# An antibody Fv against Cas2

The target was the CRISPR-associated endoribonuclease Cas2 from Myxococcota.

Target sequence: MPEPRHWHLVVYDVSEPKALRKVHKVLSAWGKPVQYSVFRVRGTARELARLRFELTGLIAPTDRLMVIRLCPDCATRVTVQGNDLTPLDLEPPPFRIV

Starting Fv, numbered sequentially along each chain: VH: EVQLQQSGPELVQPGASVKISCKTSGYTSKIYRVHWVKQSHGKSLEWIGGILPLLDFTSYKQSFKDKATLTVDKSSSTAYMELNSLTSEDSAVYYCATDAFAYWGQGTLVTVSA VL: DILLTQSPAILSVSPGERVSFSCRASQSVDDFLHWFQQRINGSPRLLIEYATTLLSGIPSRFSGSGSGTDFTLTINSVESEDIADYYCQQWWQGSSTFGSGTKLEIK

Folding the sequences together gives this model.
């Protein structure tokens, strides 16, 4: 059975500017920004574990990283307001990270 | 299914340099760090460093900063490690690994002869 | 540098026995502790990531536990194919350390 894919919110607090830019570049390859220091990433638990591994290599001990997995029901209940924000689509986006 | 294919064994003289290659096939290679690990005969594993191709960003264990140089050729999906000023203490098997150490190369034996 | 101390250096057990491998970190690594198997003449093989998560394709007799500084790898019922060296590894802050290893012998 293939592993299920879920939406995740990746929330970070990275104080060193060079590290922050690197974290942002890595996250941009995995997902899309929601707002400052928040990305939306769709993937399996395994894929998110790999993302967490890569991000840990870019941050300092005092930096913070939180990954929130949303069940499908919870993802449909996320309310969005603001310019260019879209709901979390349970169908795959047109582009995939390779 | 990621596969890492390393270059073949090296027999070198003290003081020389060697460059080991690690080619990734099945590729997810641009977004995952390629790590290098040393294993001397009968001993534990030692992390040397890693390179993240997406950012061309390298990090090294302090003890290897003057010994090893990590590079990547993104167009061929090949990572390289160069070891300089070889001594008998550098004789070991060297592995590359990627995708959070989920995939490993077959190892490259480096022997530094007297 | 974060030191990983593995004990004991050698475990000798009979087939079917439960065996546990200990790994202690010199400081907390949260759950950034991973376990590897290395058979003779083979490359290391990732068994468990983040202390407790079993990789796909690894037999369910393997399990991991612990957090912070004290970690354990357990084989519920040892099989002859489990003869290998076992290493713990931490990945904290973009640097990695491996433990000295524990050799598993079957007898």
């Amino acid at each position: 059975m293939p592993e299920p894919r879920h939406w995740h919110l990746v929330v970070y607090d990275v104080s060193e500017p060079k590290a922050l830019r690197k974290v942002h570049k890595v996250l941009s390859a995995w997902g899309k920004p929601v707002q400052y220091s928040v990305f939306r990433v769709r993937g399996t638990a395994r894929e998110l574990a790999r993302l967490r591994f890569e991000l840990t290599g870019l941050i300092a001990p005092t930096d913070r990283l939180m990954v929130i997995r949303l069940c499908p029901d919870c993802a449909t209940r996320v309310t969005v307001q603001g310019n260019d924000l879209t709901p979390l689509d349970l169908e795959p986006p047109p582009f995939r990270i390779v | 299914e990621v596969q890492l294919q390393q270059s073949g064994p090296e027999l070198v003289q003290p003081g020389a340099s060697v460059k080991i290659s690690c080619k990734t096939s099945g590729y997810t290679s641009k977004i995952y760090r390629v790590h290098w690990v040393k294993q001397s005969h009968g001993k534990s594993l030692e992390w040397i460093g890693g390179i993240l191709p997406l950012l061309d960003f390298t990090s090294y264990k302090q003890s290897f900063k003057d010994k090893a140089t990590l590079t990547v050729d993104k167009s061929s999906s090949t990572a390289y490690m160069e070891l300089n000023s070889l001594t008998s203490e550098d004789s070991a098997v060297y592995y590359c690994a990627t995708d959070a150490f989920a995939y490993w190369g077959q190892g490259t034996l480096v022997t530094v002869s007297a | 540098d974060i030191l990983l101390t593995q004990s004991p250096a050698i475990l000798s057990v009979s087939p079917g026995e439960r065996v546990s491998f200990s790994c202690r970190a010199s400081q907390s690594v949260d759950d950034f502790l991973h376990w590897f198997q290395q058979r003779i003449n083979g490359s290391p093989r990732l068994l468990i990531e983040y202390a407790t998560t079993l990789l796909s394709g690894i037999p369910s007799r393997f399990s991991g536990s612990g957090s912070g500084t004290d970690f354990t790898l357990t084989i519920n019922s040892v099989e002859s194919e489990d003869i290998a060296d076992y290493y713990c590894q931490q990945w904290w802050q973009g640097s990695s350390t491996f433990g000295s290893g524990t050799k598993l012998e079957i007898k």

All structures and effects on binding were computed, not measured.

## CDR-L3 and CDR-H3

Trial 1 made light T53→L + Q93→G. T53 had no steady contact, while Q93 lay against target A60 and P61. By the model's reckoning, the variant bound about as well as the starting design, which remained the current lead. L53 made no steady contact either and G93 only grazed the target, but light H34 reached target F53 and light W92 reached target P61, perhaps compensating.

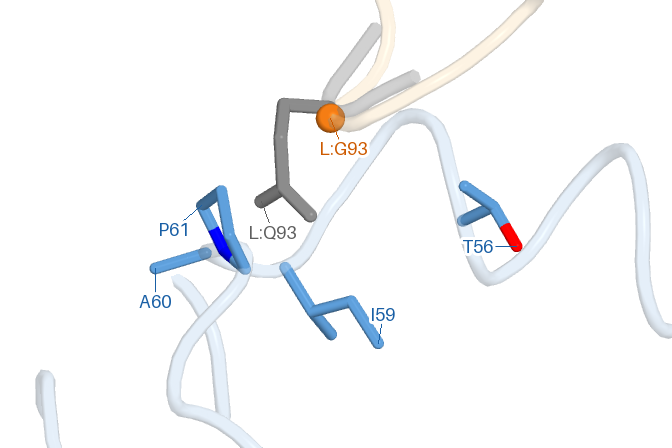
Light Q93→G near target T56, I59, A60 and P61, with the old side chain gray, the new one orange and target residues blue. In every panel, a dashed line is a polar contact in that particular model; the description keeps to bonds found in a majority of the models.

Trial 2 made heavy D99→W + F101→Y. D99 had formed a salt bridge with target R50, and F101 touched target F53. The predicted interaction lost strength against the current lead. Both contacts survived, and W99 made a backbone hydrogen bond to R50, but the salt bridge was gone. The larger rings may have fitted poorly.

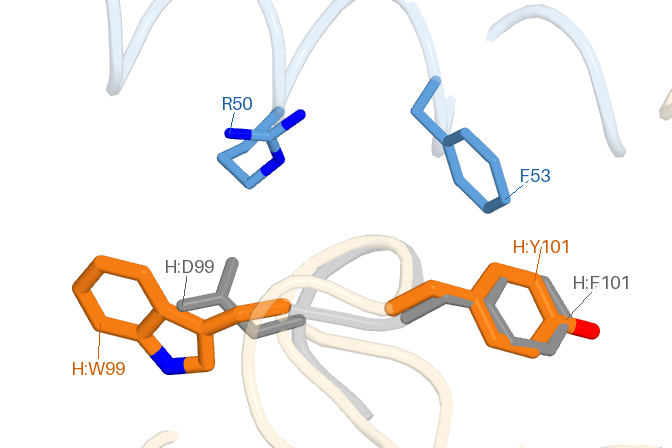
Heavy D99→W + F101→Y beside target R50 and F53.

Trial 3 made heavy A100→G + F101→L, replacing two residues that rested on target F53. With these changes, the Fv was expected to bind far worse. No reliable pose emerged, so contacts could not explain the result.

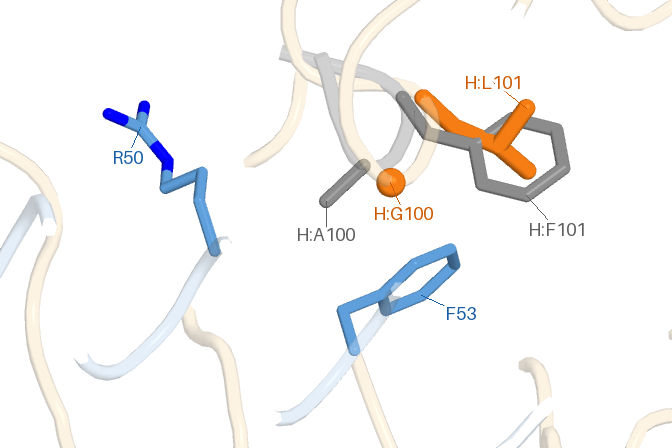
Heavy A100→G + F101→L, laid onto the earlier pose, near target R50 and F53.

## Around target E54 and L58

Trial 4 made heavy R33→W + heavy L55→D + light Q93→G. R33 had held target E54 by a salt bridge and hydrogen bonds, L55 lay along target K22 and K25, and Q93 touched target A60 and P61. Introducing the changes sharply lowered predicted binding. W33 covered target E54, G57 and L58, and G93 bonded to the backbone of target T56. D55 paired with K25, but heavy L54 lost target V26, suggesting that the new charge disturbed a nonpolar patch.

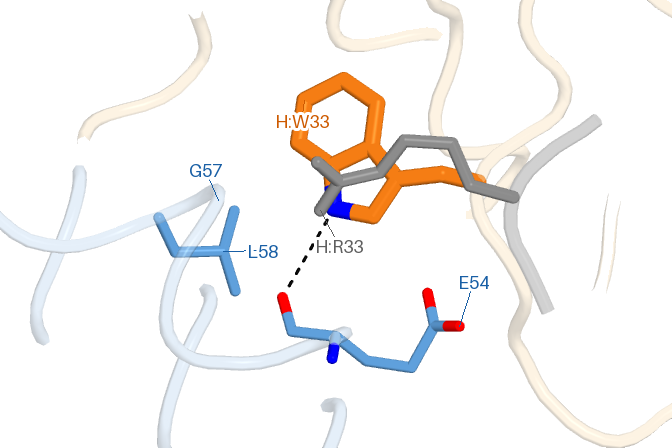
Heavy R33→W beside target E54, G57 and L58.

Trial 5 made heavy R33→W + heavy F101→L + light Q93→G, at positions touching target E54, F53 and A60/P61, respectively. Predicted affinity was higher, and the variant became the current lead. W33 kept hydrogen bonds to E54 while spreading over target G57 and L58, and L101 still met F53. Heavy L52 and L55 also reached L58, and L55 gained target V26. Broader nonpolar packing probably outweighed the lost salt bridge. The contrast with trial 4 pointed to keeping heavy L55, adding L101, or both.

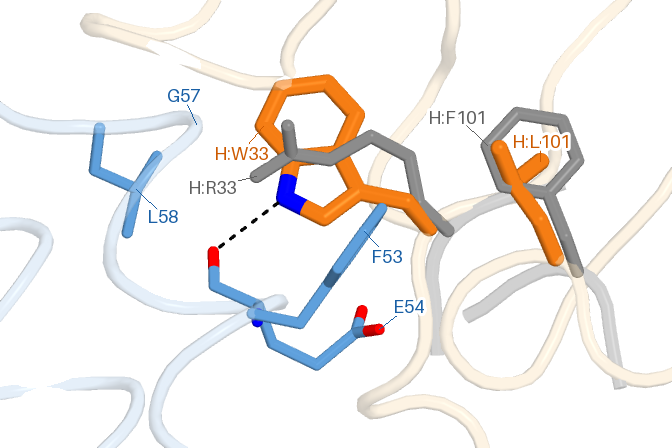
Heavy R33→W + F101→L beside target F53, E54, G57 and L58.

## The target helix from A49 to G57

Trial 6 made light Y50→W + G93→T. Y50 had packed against target A49 and R52 and hydrogen-bonded to the backbone of target A49 and F53; G93 hardly touched anything. In the model, the variant probably bound about as strongly, and the current lead stayed. W50 kept the packing and the A49 bond, while T93 met target P61. Another aromatic ring seemed an adequate substitute.

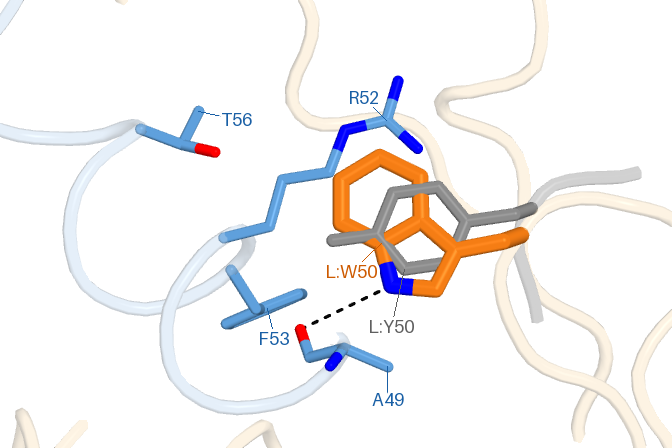
Light Y50→W beside target A49, R52, F53 and T56.

Trial 7 made heavy Y32→R + light Y50→V. Y32 had rested on target W30 and E54, and Y50 on target A49 and R52. By the model's reckoning, this was a weaker binder than the current lead. R32 retained both contacts, but V50 touched only A49. Valine has neither the reach nor the side-chain hydrogen-bond donor of tyrosine, which may have mattered.

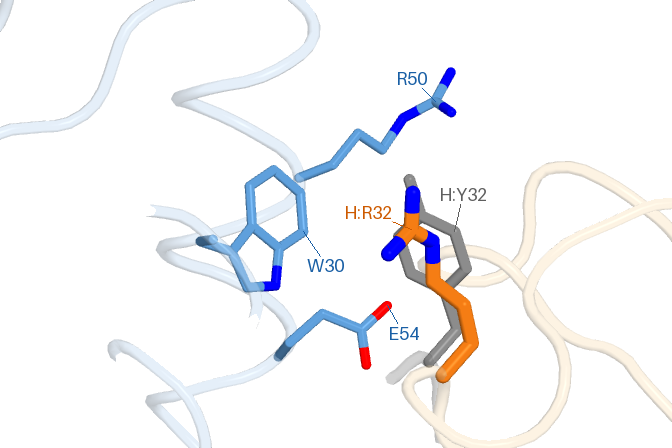
Heavy Y32→R near target W30, R50 and E54.

Trial 8 made heavy W33→Y + light D31→S + light E49→D. W33 had spanned target E54, G57 and L58, while D31 and E49 formed salt bridges with target R52 and R50, respectively. The modelled interaction lost a great deal of strength. Y33 touched only E54, S31 scarcely reached R52, and D49 switched to target R46. Heavy Y32 lost its packing too, so several losses probably added up.

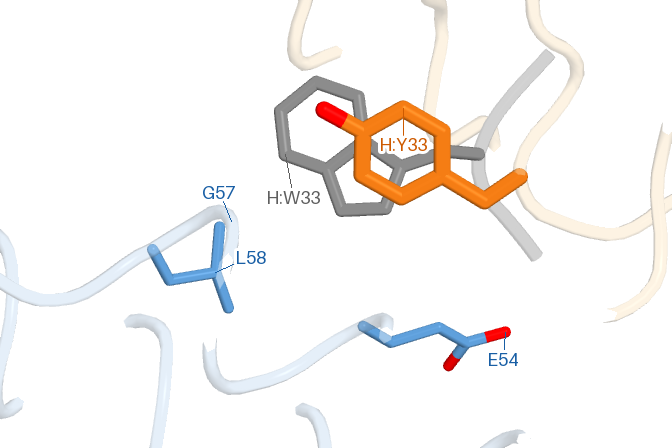
Heavy W33→Y near target E54, G57 and L58.

## Loops at the center and rim

Trial 9 made heavy A100→G + light W92→T + light G93→S. A100 had touched target F53 and made a backbone hydrogen bond to target E54; W92 lay on target P61, which G93 only brushed. The Fv was predicted to bind worse. S93 added packing and hydrogen bonds along target T56 to P61, but G100 and T92 made only glancing contacts. Along with trial 3, this suggested that even alanine's methyl group was useful.

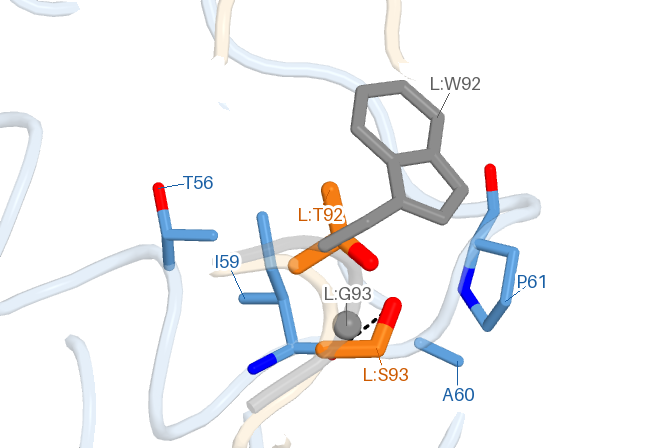
Light W92→T + G93→S near target T56, I59, A60 and P61.

Trial 10 made heavy L54→Y + light Y50→S. L54 had touched target V26, and Y50 held target A49, R52 and F53. Introducing the pair lowered computed binding. Y54 lay against target K25 instead, and S50 had no steady contact. As in trial 7, removing the ring at light 50 was a plausible cause.

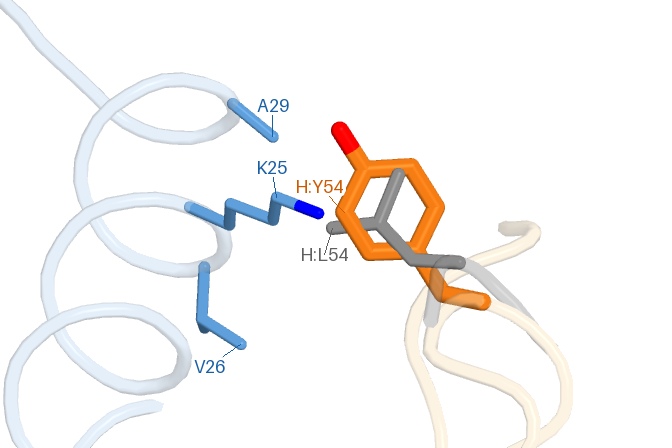
Heavy L54→Y near target K25, V26 and A29.

Trial 11 made light L55→Q + G94→Y. L55 had skimmed target R46 and R50, and G94 bonded to the backbone of target T56. Predicted affinity was similar, leaving the current lead in place. Q55 hydrogen-bonded to R50, and Y94 packed against target I59 and A60. These gains may have been offset, since light F32 lost target R52 and light W91 lost its hydrogen bond to target F53.

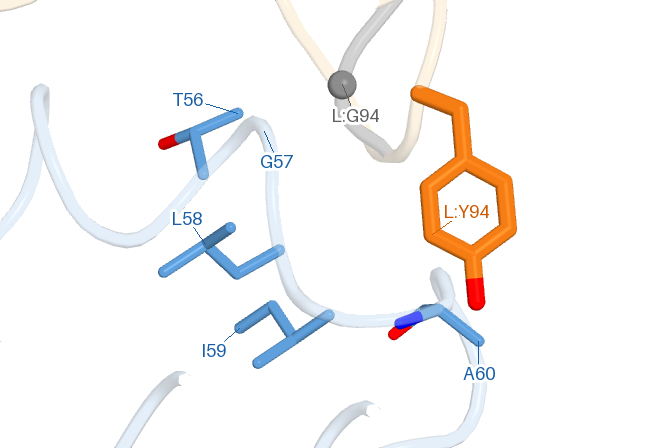
Light G94→Y beside target T56 through A60.

## Target W30 and the arginines

Trial 12 made heavy Y32→K + heavy D99→Q + light D31→W. Y32 had touched target W30 and E54, while D99 and D31 paired with target R50 and R52, respectively. According to the model, the variant probably bound far less strongly. It had no dependable pose to inspect, though removing two acids and adding a lysine may have suited this arginine-rich surface poorly.

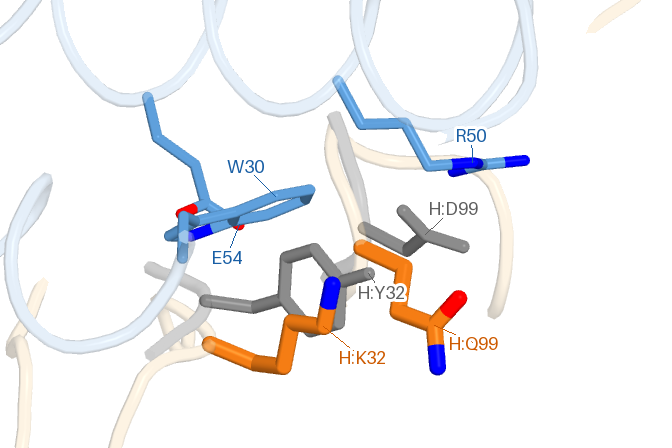
Heavy Y32→K + D99→Q near target W30, R50 and E54.

Trial 13 made heavy Y32→W + light D31→Q, again altering the contacts with target W30/E54 and R52. The model rated it a weaker binder than the current lead. W32 kept E54 but missed W30, and both Q31 and light F32 lacked steady contact with R52. Either the ill-fitting ring or the missing salt bridge could have been responsible.

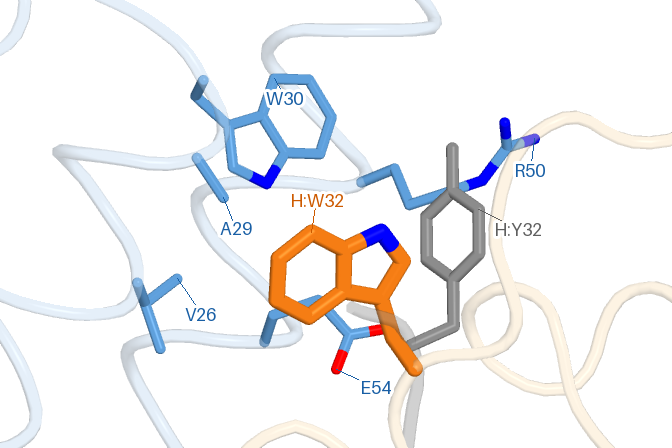
Heavy Y32→W near target V26, A29, W30, R50 and E54.

## The heavy loops from target K25 to R50

Trial 14 made heavy L52→F + light T53→L. L52 had touched target L58, and T53 had no steady contact. The predicted interaction gained strength, making this the current lead. F52 bridged target V26 and L58, and heavy L54 gained target K25. Since light L53 still had no steady contact and had shown no benefit in trial 1, fuller packing by phenylalanine was the likelier cause.

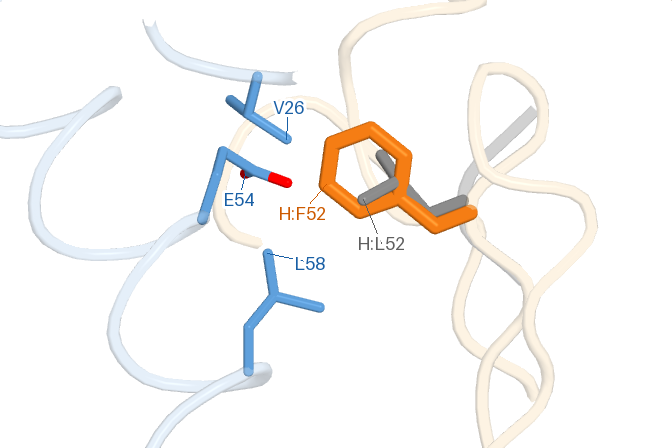
Heavy L52→F near target V26, E54 and L58.

Trial 15 made heavy K30→T + D99→I. K30 had no steady contact, while D99 formed its salt bridge with target R50. The Fv was expected to bind better, and it became the current lead. T30 stayed clear, I99 packed against R50, and heavy F52 lost target L58. Arginine's nonpolar stem can accept such packing, and several earlier variants had placed D99 near the like charge of target E54. Isoleucine may have removed that conflict, though neither change was tested alone.

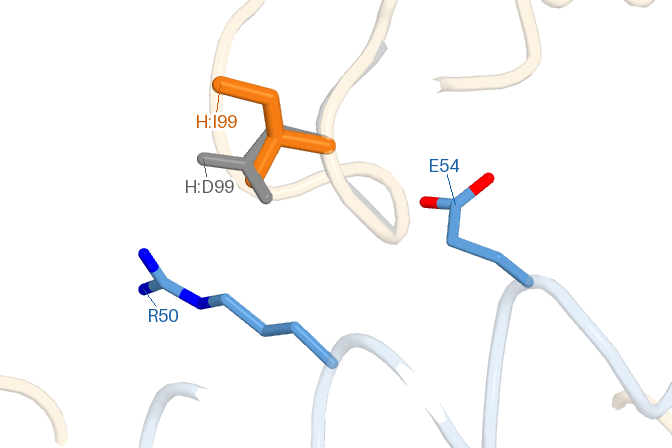
Heavy D99→I beside target R50 and E54.

Trial 16 made heavy Y32→S + heavy L54→D + light W92→T, replacing residues that lay on target W30/E54, K25 and P61, respectively. Introducing them lowered predicted binding. S32 hydrogen-bonded to E54 and D54 made a backbone hydrogen bond with K25, but T92 only grazed the target, and heavy I31 left W30. Small polar groups apparently could not replace the packing.

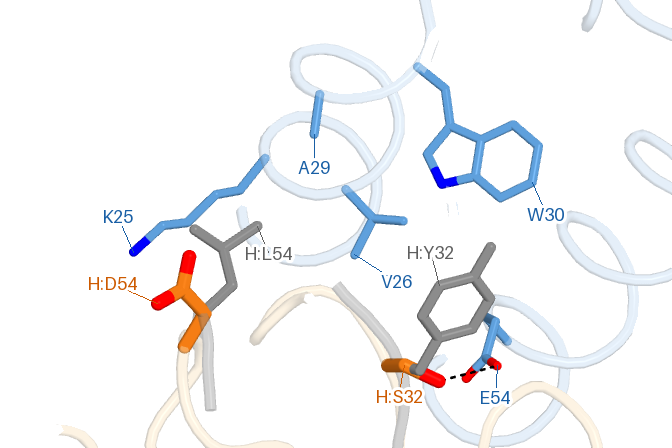
Heavy Y32→S + L54→D near target K25, V26, A29, W30 and E54.

Trial 17 made heavy I99→W + light L54→P. I99 had packed against target R50, and L54 brushed target R46. Computed affinity was lower. W99 still touched R50, and P54 made a backbone hydrogen bond to R46, so the contacts offered no clear explanation. Tryptophan at heavy 99 had also accompanied a predicted loss in trial 2.

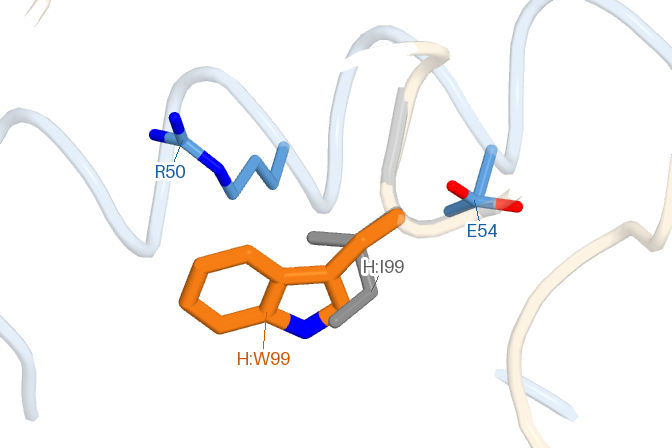
Heavy I99→W beside target R50 and E54.

Trial 18 made heavy L54→E + light G94→P. L54 had rested on target K25, and G94 skimmed target T56 and G57. In the model, the variant probably bound less strongly. E54 added a salt bridge with K25, but P94 had no steady contact, and packing on target V26, W30 and R52 fell away elsewhere. The charge or the rigid proline may have shifted the fit.

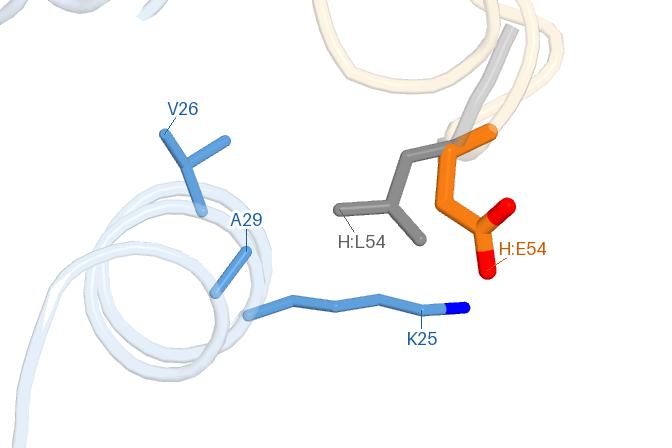
Heavy L54→E near target K25, V26 and A29.

## What the predictions favor

The best design came from trial 15 and was predicted to bind far better than the start, with a confidently modelled interface. It carried heavy K30→T + R33→W + L52→F + D99→I + F101→L and light T53→L + Q93→G.

Final sequence: VH: EVQLQQSGPELVQPGASVKISCKTSGYTSTIYWVHWVKQSHGKSLEWIGGIFPLLDFTSYKQSFKDKATLTVDKSSSTAYMELNSLTSEDSAVYYCATIALAYWGQGTLVTVSA VL: DILLTQSPAILSVSPGERVSFSCRASQSVDDFLHWFQQRINGSPRLLIEYATLLLSGIPSRFSGSGSGTDFTLTINSVESEDIADYYCQQWWGGSSTFGSGTKLEIK

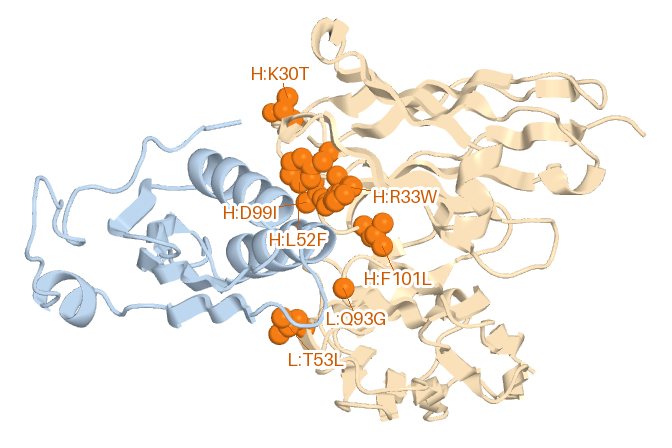
The final complex, with the target pale blue, the binder pale orange and the changed side chains as orange spheres.

The predictions favored broad nonpolar packing. Target F53 was enclosed by heavy A100 and L101 and light H34 and W91. Target E54, G57 and L58 suited tryptophan at heavy 33, and the patch around target K22, K25 and V26 suited heavy F52, L54, L55 and F57. Heavy I31 and Y32 covered target W30, light W92 covered target P61, and light 50 did best with an aromatic ring. For the target's arginines, the favored arrangement was acids at light 31 and 49, facing R52 and R50, with isoleucine at heavy 99 against R50.

Because changes always came in groups, the warnings are inferences. The predictions argued against acids at heavy 54 or 55, even when they paired with target K25, and against tryptophan at heavy 99 or glycine at heavy 100. They also disfavored replacing heavy Y32 or light D31, and shrinking heavy W33, light Y50 or light W92.